Q: What chemical problem does this site on KhpA, an RNA-binding protein from Actinomycetota, pose for an antibody?

A: It mixes arginines and glutamates with hydrophobic side chains and exposed glycine backbone, so a binder must cover nonpolar patches while satisfying the polar groups it buries. Every structure and outcome here is computed, with nothing measured in a lab.

Q: The target sequence is: MRMDTAETIGTDQAASSMPSDKVADLVEYIVCGLVDDEDAVALDVTDSASDTLIEVSCAEQDAGRIIGRHGRTIKAIRTLARALGQRVGTAVEVEVLG

The starting heavy (HC) and light (LC) variable domains are: VH: QVQLVQSGAEVKKPGASVKVSCKGSGYTFTKYLMHWVRQAPGQRLEWIGEIDPADGEAKYNQKFKGRVTLTVDISASTAYMELSSLRSEDTAVYYCARDNPNTHGLIWGQGTLVTVSS VL: DVVMTQSPLSLPVTPGEPASISCRSSQSLLVSKVYNLLNWYLQKPGQSPQLLIYGATKRASGVPDRFSGSGSGTDFTLKISRVEAEDVGVYYCMQVLELPDTFGQGTKVEIK

The predicted pose of the binder on its target:
Amino acid sequence: MRMDTAETIGTDQAASSMPSDKVADLVEYIVCGLVDDEDAVALDVTDSASDTLIEVSCAEQDAGRIIGRHGRTIKAIRTLARALGQRVGTAVEVEVLG
Amino acid sequence: QVQLVQSGAEVKKPGASVKVSCKGSGYTFTKYLMHWVRQAPGQRLEWIGEIDPADGEAKYNQKFKGRVTLTVDISASTAYMELSSLRSEDTAVYYCARDNPNTHGLIWGQGTLVTVSS
Amino acid sequence: DVVMTQSPLSLPVTPGEPASISCRSSQSLLVSKVYNLLNWYLQKPGQSPQLLIYGATKRASGVPDRFSGSGSGTDFTLKISRVEAEDVGVYYCMQVLELPDTFGQGTKVEIK
């Protein structure tokens, strides 16, 4: 889920990347900051016409850190991801696979 | 290592207030939520509320809103629960408990018996 | 409020035999399809509660492997594979999905 250029993915703006790239980068940055084993963090991004699904994998011991008490951490991540998604033109869902 | 030490038992009359203290040690006080839970004799555990020591923001069980106030003194690493307008049904052991962000479980103090009787 | 229901409420056991405690919630405690915000506690006689299981299935540090948790969504089980004398006390399930946090009624485990 690292940076790429729009030319390598065939977008209409030569200097642009996919809208979901910014959202995926945000989610990865937050998640890697929350976990003990950031090397185990992986994002699987599935784009459709106007929707983006971000599935987060992590070490088993880290799932609770991403979810948070009352689900407050994953809810906050989703809120930010959806807000950025709206600004860049995609409806975002974030799921934690464990 | 982590310890929560609560103030001693209290005996109060109906209509009074009680303030229970909870001193935390062995951890950075401002990094963890502090919860309060009570247990009346023969009853289930009942969550009262939680406070974030970093900013003093508290959330309350609606059953107690208006009668309970949670505060902290960061310099003393101490949390407080004050319950006002006491009734006989408020007789219980009151626990402070620190949140664990990894397990979302609680690490409990020793408890404070509050007895409300005329 | 999320209602937590335990059964049985009283569980006399013979040492060395298994014990099983059920906990049901009035709504699903599963978040992100992978994590249940459900914990189990033991309150030994005269003591404050201590965490046994978190995330429905994970043992807390220092908890013997004879304790195991299972279940997801609304139905959860705590098992003790071989009950020992030190395991007596009241067992509680606790949901930490929605405020206010709520507990089951407790299951008193005692040696018969």

Numbering sequentially along each chain, where do they meet?

A: HC Asp99 and LC Asp101 form salt bridges with target Arg69, and HC His104 lies against it. The CDR-L1 loop covers target Ile67, Val96 and Leu97. This is the parent sequence until a design improves on it.

Q: What happens with glutamate in place of LC Val34 and phenylalanine in place of LC Leu37, both in CDR-L1?

A: Computed binding goes down. The valine rests on target Val96 and Leu97, the leucine on target Ile67 and His70. The design has no reliable pose, so a poor fit of charge or bulk is only an inference.

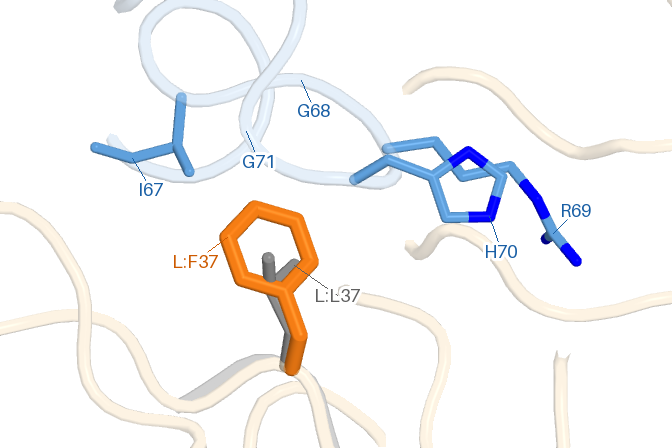
Phenylalanine in place of LC Leu37, overlaid on the parent pose near target Ile67 and His70, with the old side chain gray, the new orange and the target blue. Each close-up shows one of several predicted models, with close polar atoms joined by dashes; the discussion ignores those that don't recur across predictions.

Q: And tyrosine in place of LC Val34, again with phenylalanine in place of LC Leu37?

A: This pair is also expected to hurt, and its contacts are uncertain. Rings may crowd these hydrophobic patches, though the shared phenylalanine could account for both results.

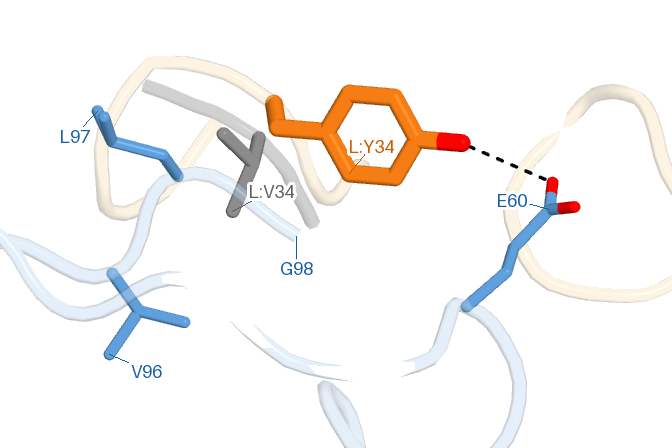
Tyrosine in place of LC Val34, near target Val96 and Leu97.

Q: What about leucine in place of LC Ser32, in the same loop?

A: It lowers computed binding. Serine hydrogen-bonds to target Arg78, Glu95 and the Val96 backbone. Leucine cannot be placed confidently, but it lacks the hydroxyl that probably suits this polar spot.

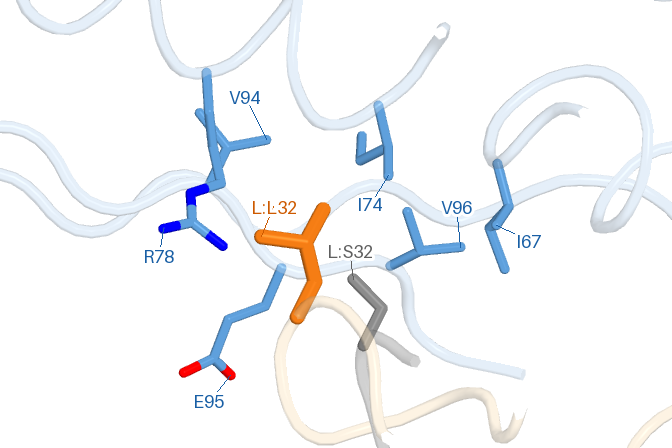
Leucine in place of LC Ser32, near target Arg78, Glu95 and Val96.

Q: How about tryptophan in place of HC Asn102, in CDR-H3, with threonine in place of LC Leu37?

A: Computed binding falls. Asparagine hydrogen-bonds to target Arg65, and no dependable pose shows what replaces that bond. Tryptophan may be too large, or threonine too short to cover target Ile67.

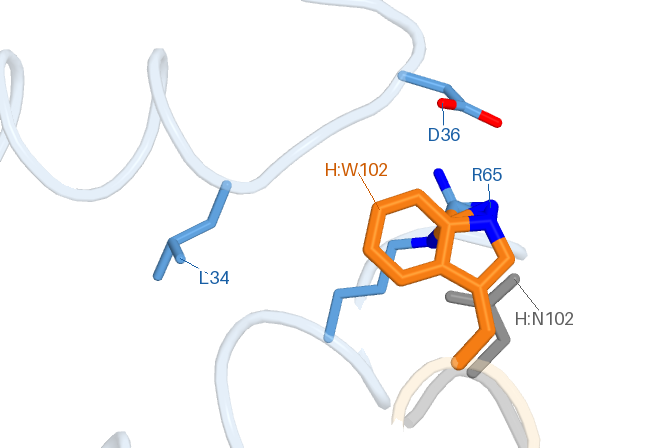
Tryptophan in place of HC Asn102, near target Arg65.

Q: And tryptophan in place of HC Leu106, in CDR-H3, with serine in place of LC Leu37?

A: That is expected to hurt. HC Leu106 only grazes target Arg69, and the new arrangement is unresolved. Every design replacing LC Leu37 fares worse, suggesting its packing matters, although none changes it alone.

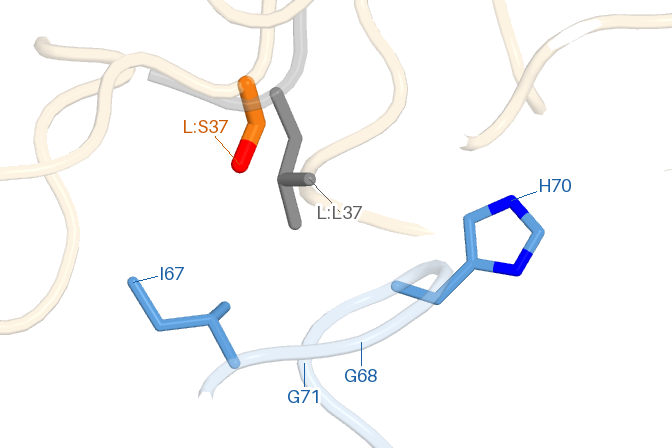
Serine in place of LC Leu37, near target Ile67 and His70.

Q: What follows from tyrosine in place of LC Ser32 and serine in place of LC Asp101, in CDR-L3?

A: Computed binding goes down sharply. The aspartate pairs with target Arg69 and hydrogen-bonds to target His70. No trustworthy pose emerges, but removing that charge and enlarging LC Ser32 plausibly disturbs two polar anchors at once.

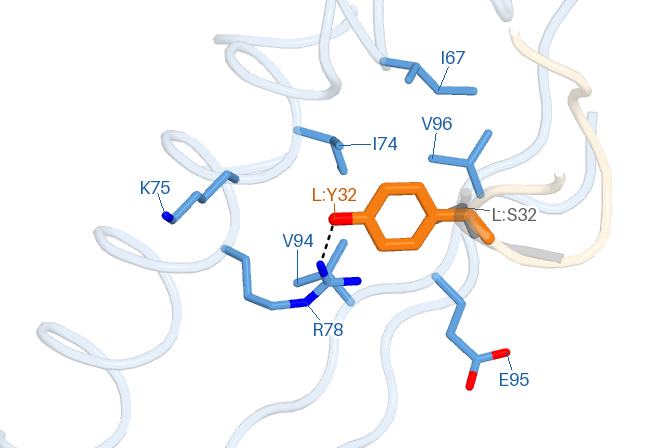
Tyrosine in place of LC Ser32, near target Arg78 and Glu95.

Q: What does serine in place of HC Asn102 do?

A: Computed binding goes up, and this becomes the parent sequence. Serine still lies against target Arg65 but lacks asparagine's hydrogen bond, while LC Val34 loses contact with target Val96. These contacts do not explain the gain.

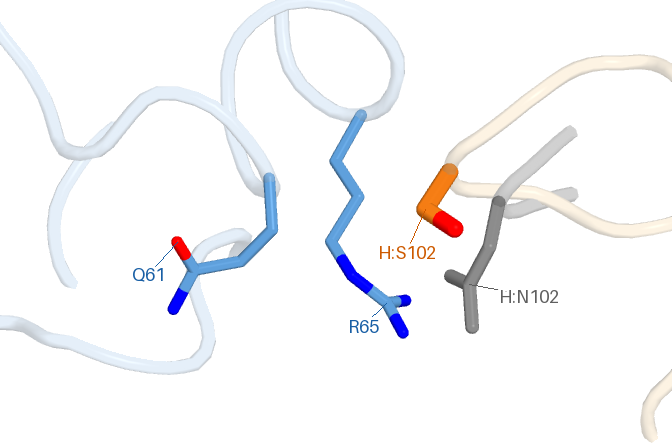
Serine in place of HC Asn102, near target Gln61 and Arg65.

Q: And lysine in place of HC Pro101, in CDR-H3, with isoleucine in place of LC Leu99, in CDR-L3?

A: The pair is expected to help greatly, and both join the parent sequence. Like the residues they replace, lysine only brushes target Gly64 and Arg65, and isoleucine sits against target His70. Elsewhere, HC Ser102 trades contact with target Arg65 for a hydrogen bond to the Gln61 backbone, the LC Val31 backbone bonds to target Arg78, and LC Lys33 pairs with target Glu55. Removing proline may let the loop settle differently, but neither substitution is isolated.

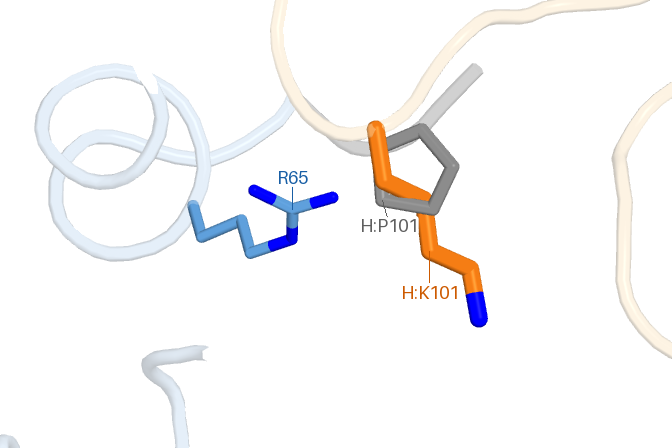
Lysine in place of HC Pro101, near target Arg65.

Q: What about aspartate in place of HC Ser102 with glycine in place of LC Ser32?

A: Computed binding drops. The bond to target Gln61 gives way to a backbone bond with target Gly64. Glycine loses serine's packing and hydrogen bond at target Val96, LC Val31 leaves target Ile67, and LC Lys33 switches from target Glu55 to Glu93. A loosened CDR-L1 is a plausible cause.

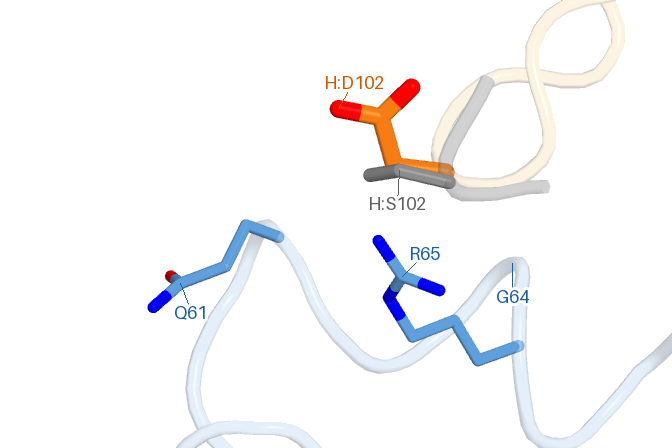
Aspartate in place of HC Ser102, near target Gln61, Gly64 and Arg65.

Q: Suppose aspartate in place of HC Ser102 comes with serine in place of LC Val34?

A: Computed binding is about level, so the parent sequence stays. Aspartate rests on target Arg65 instead of bonding to Gln61. Serine exchanges packing on target Leu97 for a hydrogen bond to the Gly98 backbone, which LC Lys58 also reaches. Gains and losses may cancel.

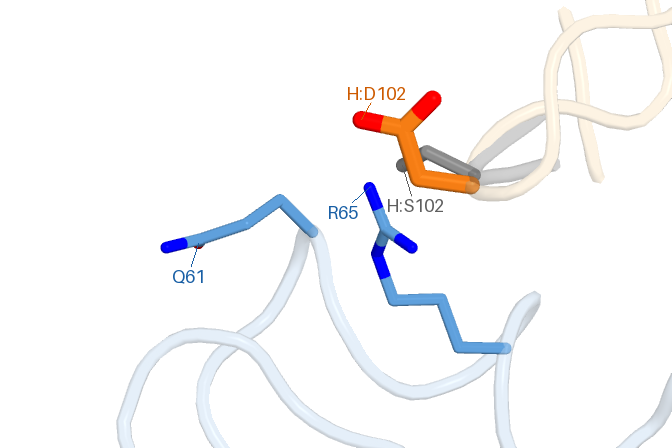
Aspartate in place of HC Ser102, near target Gln61 and Arg65.

Q: And glutamate in place of HC Asp99, in CDR-H3?

A: It is expected to hurt. The salt bridge to target Arg69 survives with added packing, but HC Ser102 loses its bond to target Gln61. The longer side chain may displace the loop.

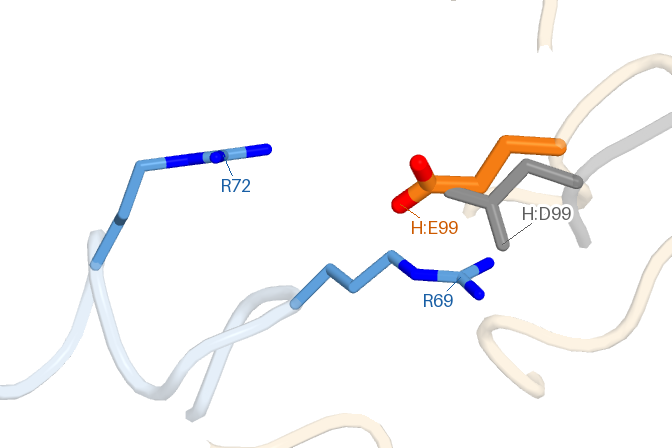
Glutamate in place of HC Asp99, near target Arg69 and Arg72.

Q: What about proline in place of HC Lys101 and asparagine in place of HC His104, both in CDR-H3?

A: Together they reduce computed binding. Asparagine keeps histidine's hydrogen bond to the target Gly64 backbone and adds one to the Arg69 backbone, though packing on Gly64 goes. Proline makes little contact, yet HC Ser102, LC Val31 and LC Ser32 lose their bonds to target Gln61, Arg78 and Val96, respectively, perhaps through a change in loop shape.

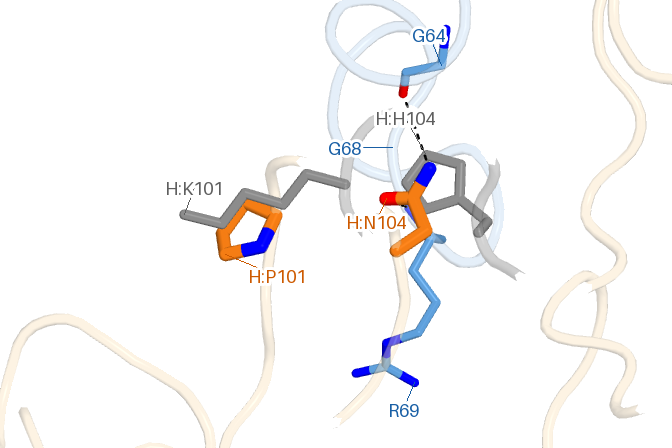
Asparagine in place of HC His104 and proline in place of HC Lys101, with target Gly64, Gly68 and Arg69.

Q: And asparagine in place of HC His104 with glutamate in place of LC Asp101?

A: Computed binding rises, and both enter the parent sequence. Asparagine again bonds to the target Gly64 and Arg69 backbones, and its own backbone and that of HC Gly105 now bond to Arg69. Glutamate keeps aspartate's links to target Arg69 and His70 and adds packing on His70. Fuller engagement of this target loop may outweigh the lost bond between LC Val31 and target Arg78, though neither substitution earns sole credit.

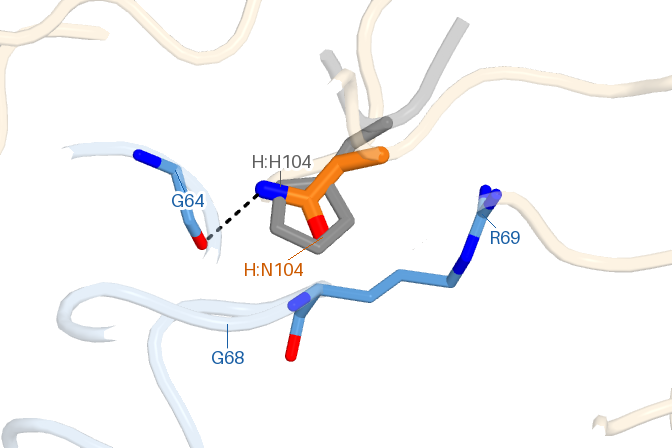
Asparagine in place of HC His104, near target Gly64, Gly68 and Arg69.

Q: What comes of glutamate in place of HC Asp99 with aspartate in place of HC Leu106?

A: Computed binding falls steeply. Glutamate touches target Arg69 without the former salt bridge, and aspartate, replacing a marginal contact there, finds no stable partner. Hydrogen bonds to target Gln61 and Gly64 also disappear. The extra acid may repel its neighbours and distort CDR-H3.

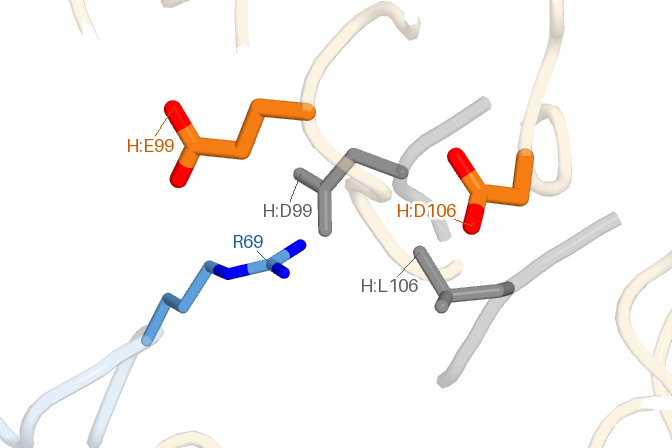
Glutamate in place of HC Asp99 and aspartate in place of HC Leu106, with target Arg69.

Q: And glutamate in place of HC Asp99 with phenylalanine in place of HC Leu33, in CDR-H1?

A: This design is expected to hurt. Phenylalanine lies against target Arg72, which leucine scarcely reaches, and glutamate pairs with both target Arg69 and Arg72. However, HC Ser102 loses its bond to target Gln61, and LC Ser32 exchanges bonds to target Glu95 and Val96 for one to Arg78. The added contacts apparently fail to compensate.

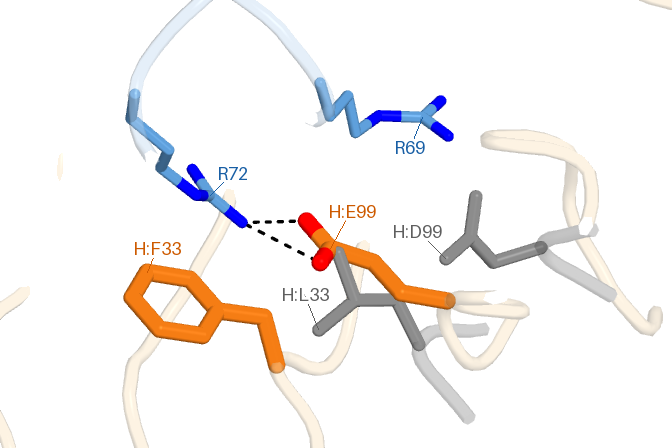
Glutamate in place of HC Asp99 and phenylalanine in place of HC Leu33, with target Arg69 and Arg72.

Q: Which design is best overall?

A: The one carrying HC Lys101, Ser102 and Asn104 with LC Ile99 and Glu101. Its computed binding is far above the start's, and its interface is confidently predicted.

Its sequence is: VH: QVQLVQSGAEVKKPGASVKVSCKGSGYTFTKYLMHWVRQAPGQRLEWIGEIDPADGEAKYNQKFKGRVTLTVDISASTAYMELSSLRSEDTAVYYCARDNKSTNGLIWGQGTLVTVSS VL: DVVMTQSPLSLPVTPGEPASISCRSSQSLLVSKVYNLLNWYLQKPGQSPQLLIYGATKRASGVPDRFSGSGSGTDFTLKISRVEAEDVGVYYCMQVLEIPETFGQGTKVEIK

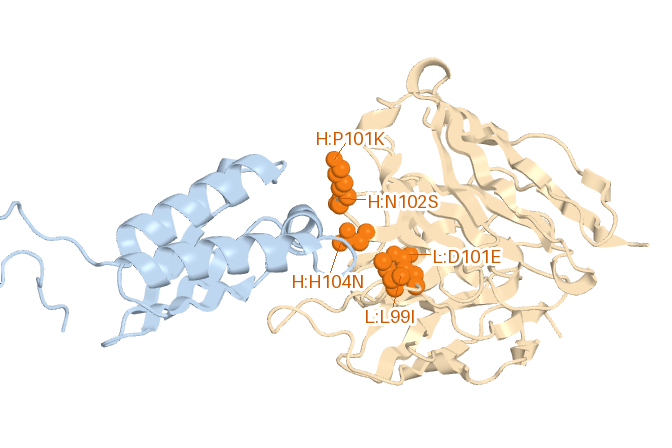
The final complex, with the target pale blue, the binder pale orange and the substituted side chains as orange spheres.

Q: What does this target want from a binder?

A: The predictions favor acids around target Arg69, with aspartate at HC 99 and glutamate or aspartate at LC 101. They favor compact polar residues at HC 102 and 104 that reach the target backbone, and lysine over proline at HC 101, though that change never appears alone. On the light chain, they favor serine at LC 32 beside target Glu95 and Val96, and aliphatic side chains at LC 31, 37 and 99 over target Ile67 and His70. They disfavor designs that lengthen HC Asp99, replace LC Ser32 or Leu37, remove the LC 101 charge or add an acid at HC 106, although much of that evidence comes from paired substitutions.